Side-chain replacements in a nanobody designed against a DUF4189 protein

The target is a DUF4189 domain-containing protein from Hyphomicrobiales.

Target sequence: MIAAALMAMGTTAALAESPSFCNQYASKAVHDARQARSNPRCNTNLHAGVFSTDFNVHYNWCLRVDRNRAYAGTDQREGHLRRCSVASGPGRPGGPVSAVTPPPEVTGSCRGVYIRHFTRPGPRALALGPGGCSSQYGRGSVDQAVSMALMACGRIARGPCRILETRGR

Starting nanobody, numbered sequentially rather than by an antibody scheme: EVQLVESGGGVVQPGGSLRLSCAASGFTSNILFTYWYRQAAGIERELIASIYGSGSTSYVDSVKGRFTISRDNSENTMYLQMNSLRAEDTGLYYCATFYRRGEWAYPVWGQGTLVTVSS

Modelled complex:
């Protein structure tokens, strides 16, 4: 049990979450923020920090807080999206898929990949780069899905990629 | 600039063992994930083992129970312990990682180390 020494960054880091957890947290936060900003019904009264689309804002904040505070941040964004979506009817054909709108940076064939991604089982991850994307799903863990999505995306885009969405089970 | 260098490849008899090392240098940021890939002649590289930031690991079925991936963060070195080697394990073995800057992940590959399993 030696991993604790790698987490010590100073007095405020005593309750810091792991880099792996915070990567997943920040990816989800940016995704939810982009969903809120892309939907006119949701793009109102957004707290600038909570709905930041800057991955590092969420990642660095996550490293400074405990898991309960991180979950509260996620719940706040998800709660906002539930309230503004007004999708009261359960499951029309393509329901969850049709409620998911790709943000503007998702272009070309990746728009279809984006929409289909949300129909896939977790653990899953979606990666996007300048010239391509990758959806990985039904994996052994979110970490596995993220790593596979980034590797596949990097080959297709021939460059760096970033995670747009993850989900556990 | 992050560089990965594999070592520890060689010739071994079936049933034997090898330990591959992947030394990382030039680190100024956290490594997110570390992978071992292998490439047999004429085939695309295949992912065989992963170790994640959480410390959790995963393996493809063909190596599960025989190979163990690990890392030593104090020496910036990742390992692949290979036991019960078979002829089909012959190939070039690559380590790979992602170097993160902001929200972007940049893939980094080693040059590979050759493993030959033959009698």
């Amino acid at each position: 049990m030696i991993a604790a020494a790698l987490m010590a960054m100073g007095t405020t880091a005593a309750l810091a979450e792991s880099p792996s957890f915070c990567n997943q947290y920040a990816s989800k936060a940016v995704h939810d923020a982009r969903q809120a900003r892309s939907n006119p019904r949701c793009n109102t009264n957004l707290h600038a920090g909570v709905f930041s689309t800057d991955f590092n804002v969420h990642y660095n904040w996550c490293l400074r807080v405990d898991r309960n505070r991180a979950y509260a941040g996620t719940d706040q964004r998800e709660g906002h999206l539930r309230r503004c979506s007004v999708a009261s009817g359960p499951g029309r054909p393509g329901g969850p898929v049709s409620a998911v709108t790709p943000p503007p940076e998702v272009t070309g064939s990746c728009r279809g990949v984006y929409i289909r991604h949300f129909t896939r089982p977790g653990p899953r991850a979606l990666a996007l780069g300048p010239g391509g994307c990758s959806s990985q799903y039904g994996r052994g863990s979110v970490d596995q899905a993220v790593s596979m999505a980034l590797m596949a995306c990097g080959r297709i885009a021939r460059g760096p990629c970033r995670i747009l969405e993850t989900r556990g089970r | 600039e992050v560089q990965l260098v594999e070592s520890g490849g060689g010739v071994v008899q079936p049933g034997g063992s090898l330990r591959l090392s992947c030394a990382a240098s030039g680190f100024t940021s956290n490594i997110l994930f570390t992978y071992w890939y292998r490439q047999a002649a004429g085939i695309e590289r295949e992912l065989i083992a992963s170790i994640y930031g959480s410390g959790s690991t995963s393996y493809v079925d063909s190596v599960k129970g025989r190979f163990t991936i690990s890392r030593d963060n104090s020496e910036n070195t990742m390992y692949l312990q290979m036991n019960s080697l078979r002829a089909e394990d012959t190939g070039l073995y690559y380590c790979a990682t992602f170097y993160r800057r902001g929200e972007w992940a940049y893939p980094v590959w080693g040059q590979g180390t050759l493993v030959t399993v033959s009698s």

Nothing here is measured; all structures and effects on binding are computed predictions.

The first variant carries Y35T in CDR1, where the binder's Tyr35 hydrogen-bonds to target Ser147 and rests against it and Met151 on the same helix. Predicted affinity rises sharply, and this variant becomes the template for further replacements. Thr35 makes no lasting contact, but binder Phe33 now reaches target Leu150 and Met151, and binder Leu32 meets target Asn23. The smaller side chain may let its neighbours settle closer.

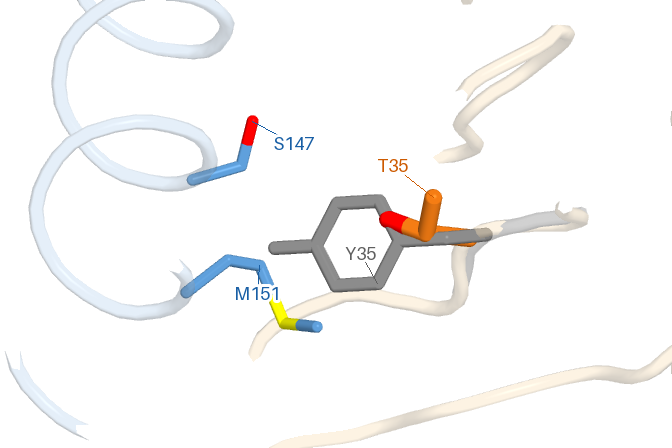
Y35T beside target Ser147 and Met151, with the old side chain gray, the new one orange and target residues blue. The close-ups each come from a single predicted structure, whose polar contacts are dashed; the text follows the consensus of the predictions, so the two can differ.

Next is Y52R+S58F+Y106L+P107L. Binder Tyr52 lies against target Asp143, Gln144 and Ser147, Ser58 grazes target Gln144, and Tyr106 and Pro107 meet target Pro160 and Gly159, respectively. Predicted binding is greatly reduced, and the template stays. No reliable binding arrangement emerges. Losing aromatic contacts in both CDR2 and CDR3 is a plausible cause, although the replacements cannot be judged separately.

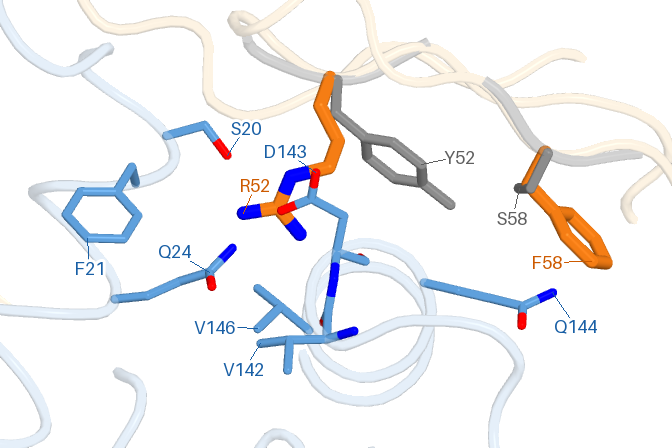
Y52R and S58F overlaid on the template's pose, near target Ser20, Asp143 and Gln144.

In G53S+F98H, binder Gly53 only brushes target Ser18 and Ser20, while Phe98 sits against target Leu150 and Met151. Computed binding goes up, and both replacements enter the template. Ser53 touches target Pro19 and hydrogen-bonds to the backbone and side chain of target Ser20. His98 keeps the same partners with a smaller, more polar ring, and binder Pro107 leaves target Gly159. This comparison alone cannot divide the credit.

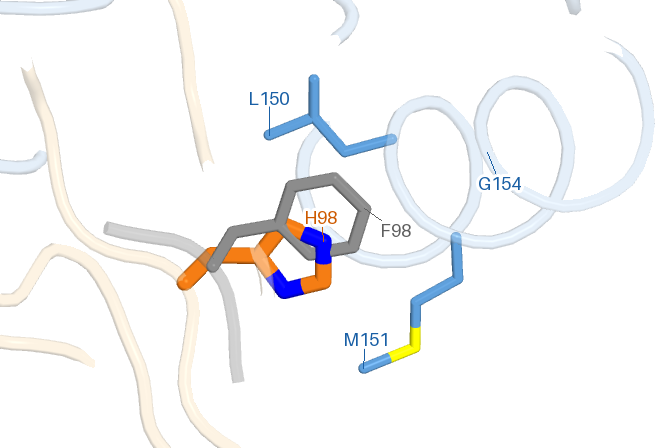
F98H with target Leu150, Met151 and Gly154.

S58D puts a negative charge in CDR2, where binder Ser58 now rests on target Gln144. Predicted binding is essentially unchanged, so the template is retained. Asp58 only skims target Ser141 and Gln144, and binder Ser56 loses its hydrogen bond to target Asp143. These contacts appear to contribute little.

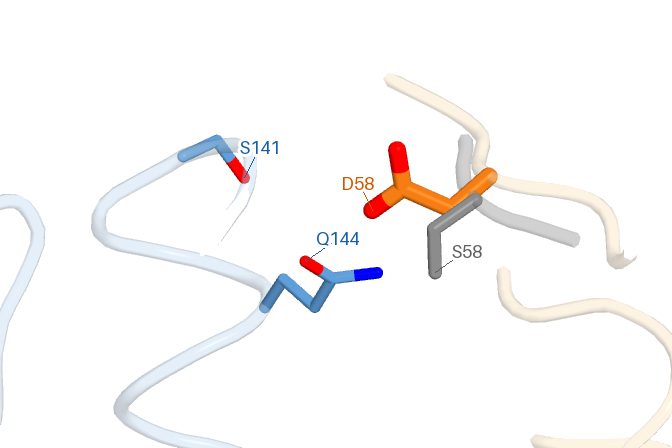
S58D with target Ser141 and Gln144.

S54H+W104E alters binder Ser54, which hydrogen-bonds to target Asp143, and Trp104, which covers target Pro160, Cys161 and Arg162. The variant is far less likely to bind, by the model, and is set aside without a dependable pose. Glutamate might pair with the target's arginine but probably cannot replace the broad indole surface; histidine may also be too large for the serine's site.

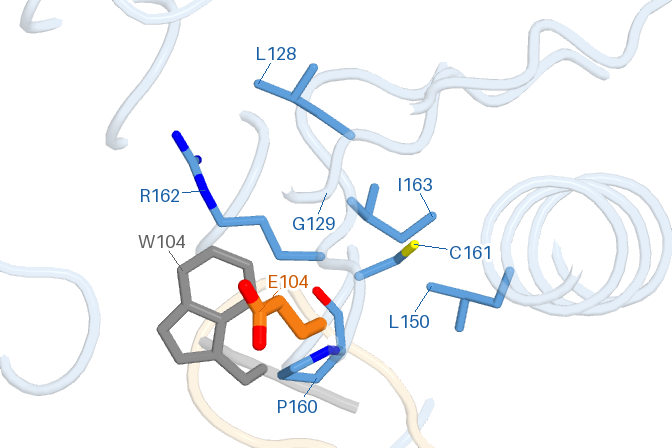
W104E superimposed on the template's pose, near target Pro160, Cys161 and Arg162.

S53G removes the binder side chain that touches target Pro19 and hydrogen-bonds to target Ser20. Computed binding holds about level, and the template keeps serine. Glycine retains only a faint contact with target Ser20. The hydrogen bonds therefore seem dispensable here, which points to F98H as the main source of the earlier gain, although the contacts of His98 do not explain why.

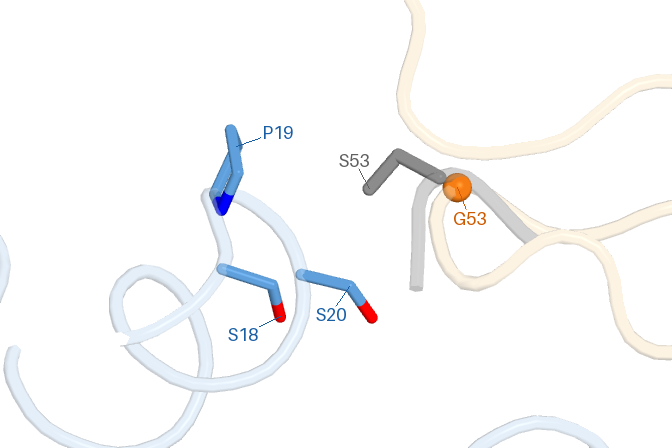
S53G with target Ser18, Pro19 and Ser20.

F33W+W104V enlarges one aromatic residue and removes another. Binder Phe33 contacts target Ser147, Leu150 and Met151, and Trp104 lies along target Pro160 to Arg162. Predicted affinity falls steeply, and neither replacement is kept. The model cannot place the binder with confidence. Tryptophan may crowd the helix, or valine may cover too little of the strand; both variants that lose Trp104 fare badly, but neither isolates it.

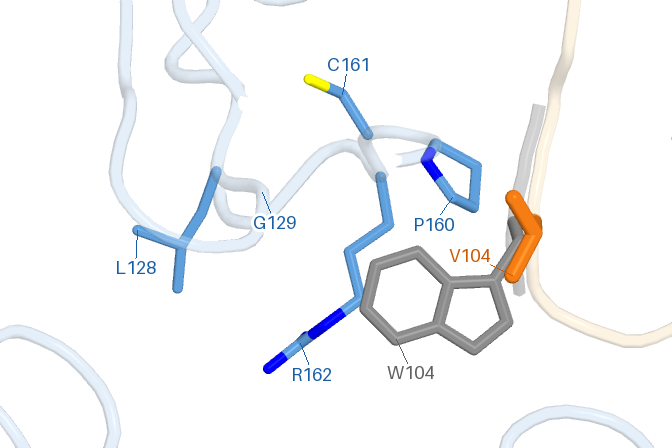
W104V overlaid on the template's pose, near target Leu128, Pro160 and Arg162.

The next variant is F33Y+S54L+E103Y+A105L. Binder Phe33 lies on the target helix and Ser54 bonds to target Asp143. In CDR3, Glu103 touches target Phe55 and forms a salt bridge with target Arg162, while Ala105 touches target Leu150 and shares a backbone hydrogen bond with target Cys161. Computed binding goes down markedly, leaving the template in place. The pose is unresolved. Possible causes include the lost charge pair, the lost serine hydroxyl and a leucine too bulky to let the backbones meet.

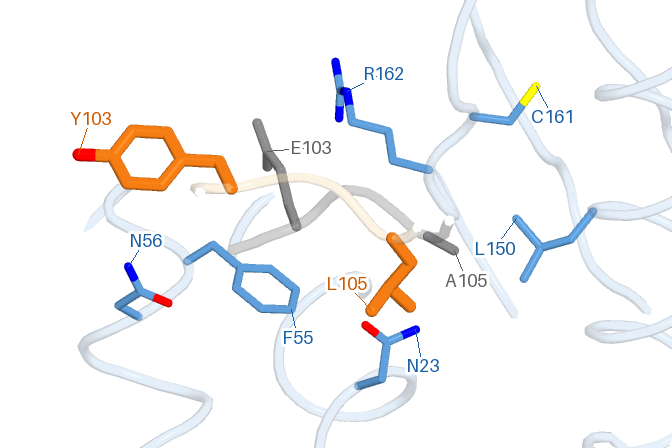
E103Y and A105L laid over the template's pose, near target Phe55, Leu150, Cys161 and Arg162.

F33V+T34S+T35Y+S58D mainly reshapes CDR1. Binder Phe33 spans target Ser147, Leu150 and Met151, Thr34 has no persistent partner, Thr35 by now touches target Met151, and Ser58 meets target Gln144. The variant is predicted to bind more tightly and becomes the template. Val33 contacts only target Ser147, while the restored Tyr35 covers target Ser147 and Met151. Ser34 stays off the interface, Asp58 meets target Gln144, and binder Ser56 loses its bond to target Asp143.

Since removing Tyr35 helps when Phe33 is present, one reading is that these positions accommodate a single ring better than a pair. S58D is neutral alone, which suggests that the gain lies in CDR1, but no replacement there can be singled out.

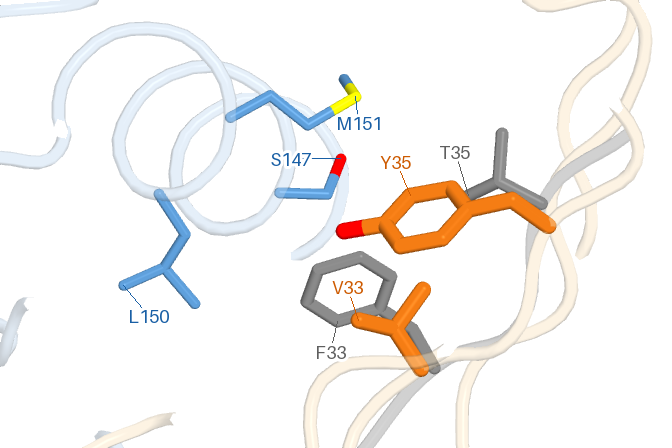
F33V and T35Y with target Ser147, Leu150 and Met151.

Y35L+Y106L exchanges the binder tyrosines that lie on target Ser147 and Met151 and on target Pro160, respectively. Predicted binding is severely reduced, and the template stands. No convincing complex forms in the model. Leucine is hydrophobic but lacks a flat face, which may matter at either site, as aromatic rings pair well with both methionine and proline.

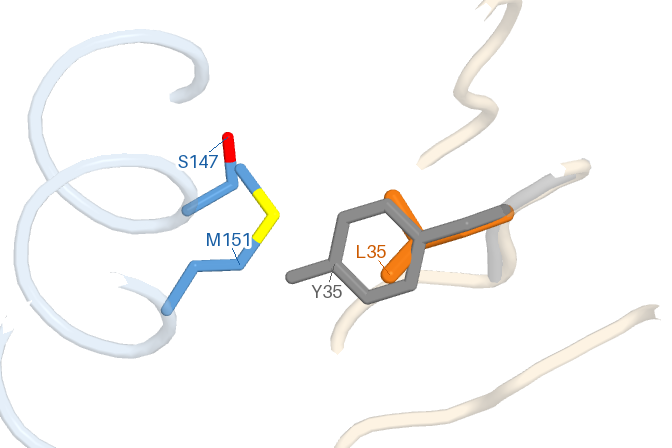
Y35L superimposed on the template's pose, beside target Ser147 and Met151.

S56G trims a CDR2 serine that now only grazes target Asp143. Predicted affinity stays about the same, and the replacement is not adopted. Gly56 has no stable contact, and binder Tyr52 loses a hydrogen bond to target Ser147. Neither that bond nor the serine side chain seems essential.

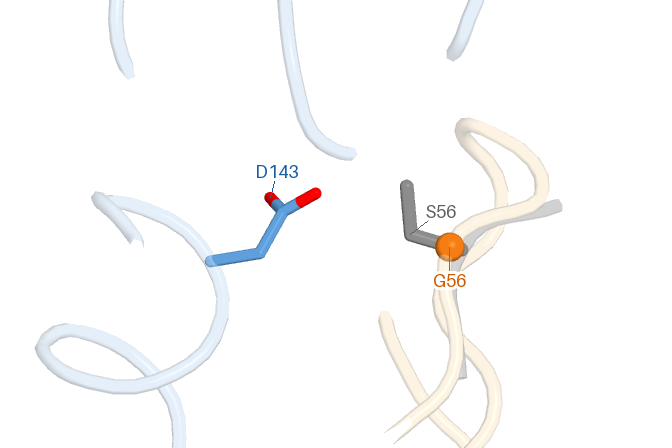
S56G with target Asp143.

In S29V+V33L+D58S+R100E, binder Ser29 lightly touches target Pro19, Val33 meets target Ser147, and Asp58 meets target Gln144. Binder Arg100 lies against target Phe55 and Tyr59 and hydrogen-bonds to target Asn56. The variant is predicted to bind far more weakly and is discarded, with no trustworthy pose. Arginine's positive charge suits aromatic faces, so reversing it may be costly, though the other replacements could contribute.

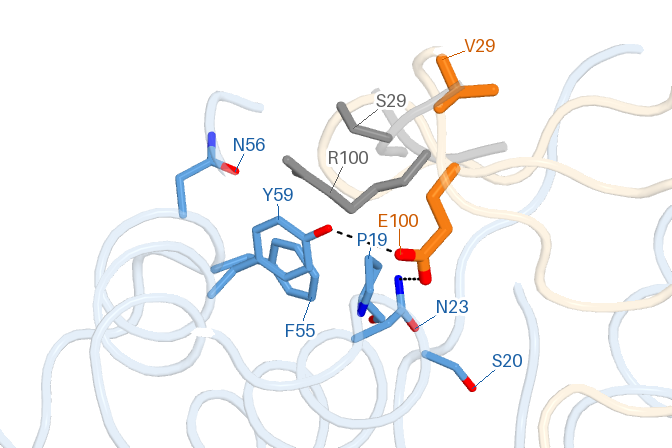
R100E and S29V with target Pro19, Phe55, Asn56 and Tyr59.

R100F changes only that arginine, the binder's link to target Phe55, Asn56 and Tyr59. Computed binding goes down, and the template keeps Arg100. Phe100 still touches target Tyr59 but trades the other partners for target Pro19 and Asn23. Binder Leu32 moves from target Pro19 to Ser20, binder Ser53 also leaves that proline, and Tyr52 loses its bond to target Ser147. The site appears to prefer a long, charged hydrogen-bond donor to a nonpolar ring.

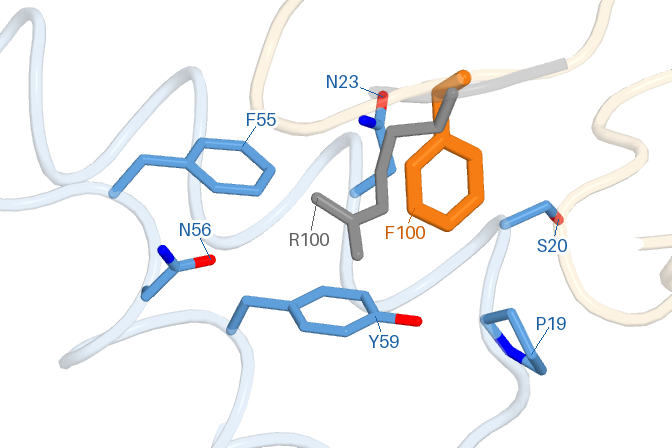
R100F with target Pro19, Asn23, Phe55, Asn56 and Tyr59.

N30H+S53A+D58G+R100K involves binder Asn30, which skims target Tyr59; Ser53, at target Pro19 and Ser20; Asp58, at target Gln144; and Arg100, on the target's Phe55 helix. Predicted affinity falls a long way, and the template is unchanged. The binder shifts, and none of the new residues holds a contact. Binder Leu32 also leaves target Pro19 and Asn23, and Ser54 loses its backbone hydrogen bond to target Ser20. Lysine's charge may not substitute for arginine's flat guanidinium group, but the accompanying replacements leave this uncertain.

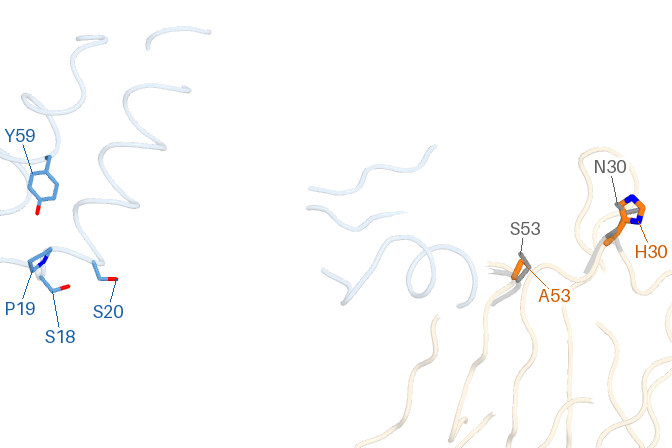
S53A and N30H with target Ser18, Pro19, Ser20 and Tyr59.

Y35D+S53E introduces acids where binder Tyr35 covers target Ser147 and Met151 and Ser53 fits against target Pro19 and Ser20. By the model, the variant is much less likely to bind, and it is dropped. Its position on the target is uncertain. Burying a carboxylate against methionine is probably unfavorable, and glutamate may be too large for a site that accepts glycine or serine.

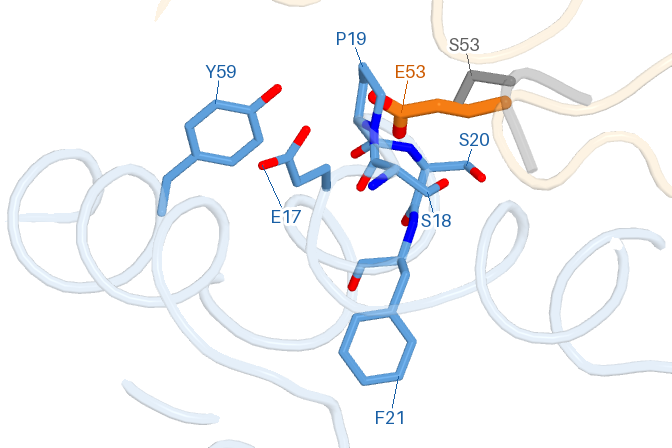
S53E overlaid on the template's pose, near target Glu17, Pro19 and Ser20.

R100W+Y106R replaces the binder arginine at target Phe55, Asn56 and Tyr59 and the tyrosine at target Pro160. Predicted binding is strongly reduced, so the template remains. The binder adopts a different pose, in which Trp100 contacts target Ser20, Asn23 and Gln24 and hydrogen-bonds to that serine's backbone. Arg106 scarcely reaches target Pro160. The new contacts apparently do not compensate for the CDR3 contacts given up.

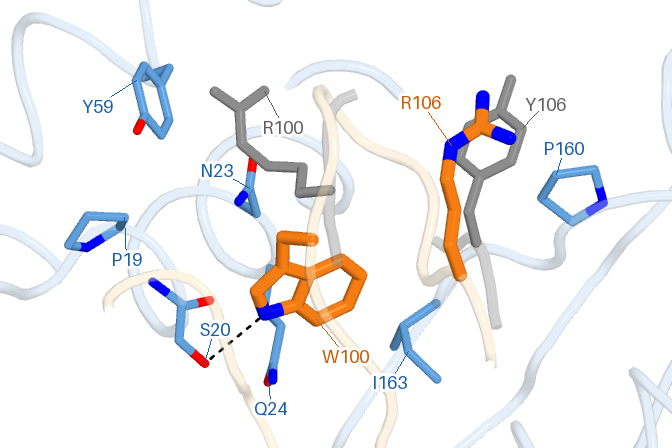
R100W and Y106R with target Ser20, Asn23, Gln24, Tyr59 and Pro160.

S29Y+I31W puts large rings at binder Ser29 and Ile31, both in marginal contact with target Pro19. The variant is predicted to bind more weakly and is not retained. Tyr29 still only brushes the proline, and Trp31 finds no steady partner. Binder Arg100 gains a hydrogen bond to target Asn23, and Glu103 a salt bridge to target Arg34. However, binder Leu32 leaves target Pro19, framework Tyr37 leaves target Met151, and Tyr52 loses its bond to target Ser147. The added bulk may disturb the surrounding fit.

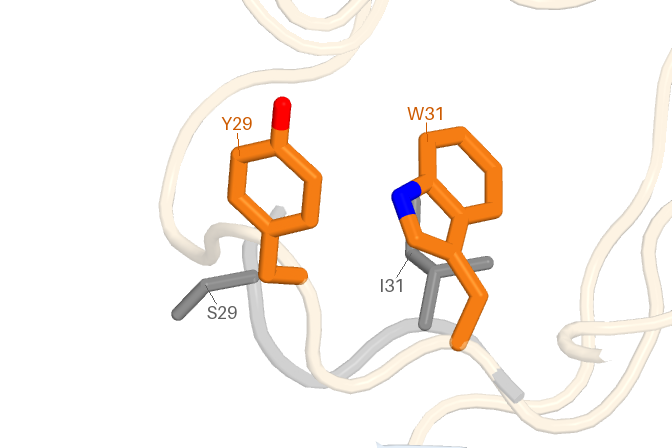
S29Y and I31W, with no target residue near enough to draw.

Y52F+E103D makes two conservative replacements. Binder Tyr52 rests on target Asp143 and hydrogen-bonds to target Ser147, while Glu103 touches target Phe55 and pairs with target Arg162. Computed binding goes down sharply, and the template is kept. The model settles on no clear pose. Because the Tyr52 hydrogen bond disappears in S56G without evident cost, aspartate's shorter reach is a reasonable suspect, although neither replacement is tested alone.

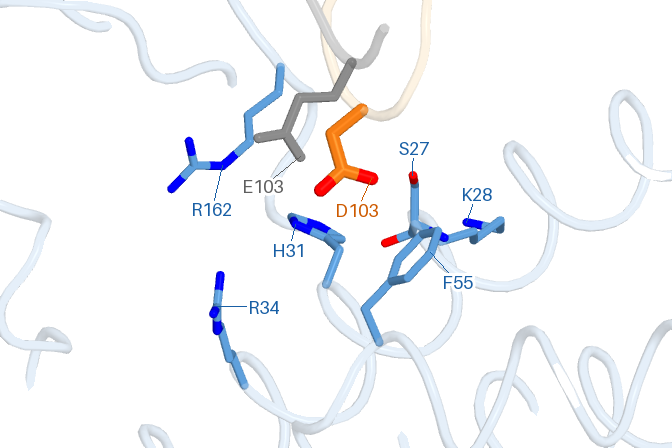
E103D laid over the template's pose, near target Arg34, Phe55 and Arg162.

The best design overall is the template established by F33V+T34S+T35Y+S58D. It differs from the starting nanobody by F33V+T34S+G53S+S58D+F98H and is predicted to bind far more tightly, with a confidently modelled interface.

Final sequence: EVQLVESGGGVVQPGGSLRLSCAASGFTSNILVSYWYRQAAGIERELIASIYSSGSTDYVDSVKGRFTISRDNSENTMYLQMNSLRAEDTGLYYCATHYRRGEWAYPVWGQGTLVTVSS

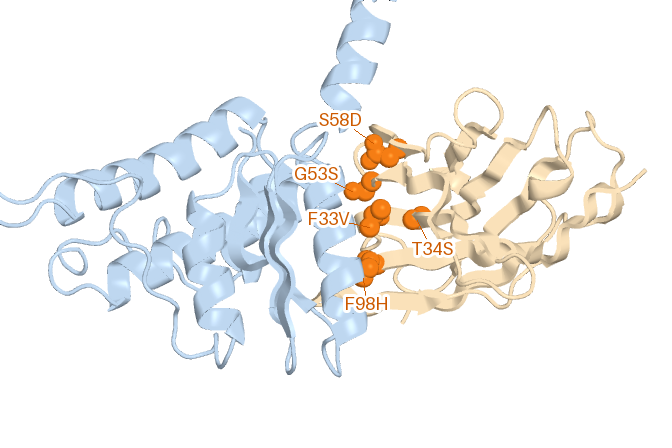
The final complex, with the target pale blue, the binder pale orange and side chains that differ from the start as orange spheres.

The predictions favor a binder that covers the target helix from Asp143 to Met151 without crowding it. Small Val33 beside aromatic Tyr35 suits this surface, together with Tyr37, Tyr52 and histidine in preference to phenylalanine at position 98. At the target's Pro19 and Ser20, binder Leu32 supplies nonpolar contact, position 53 accepts serine or glycine, and Ser54 provides hydrogen bonds to both target Ser20 and Asp143. Binder positions 56 and 58 tolerate the modest changes tested singly.

In CDR3, the clearest predicted preference is for Arg100 against target Phe55, Asn56 and Tyr59. Combined replacements suggest, less directly, keeping the long acid Glu103 at target Arg162, the rings of Trp104 and Tyr106 around target Pro160, and small Ala105 where the backbone pairs with target Cys161. The predictions argue against removing these rings, adding bulk at binder positions 29 and 31 together, or placing acids at both 35 and 53, and they caution against assuming that conservative replacements are harmless.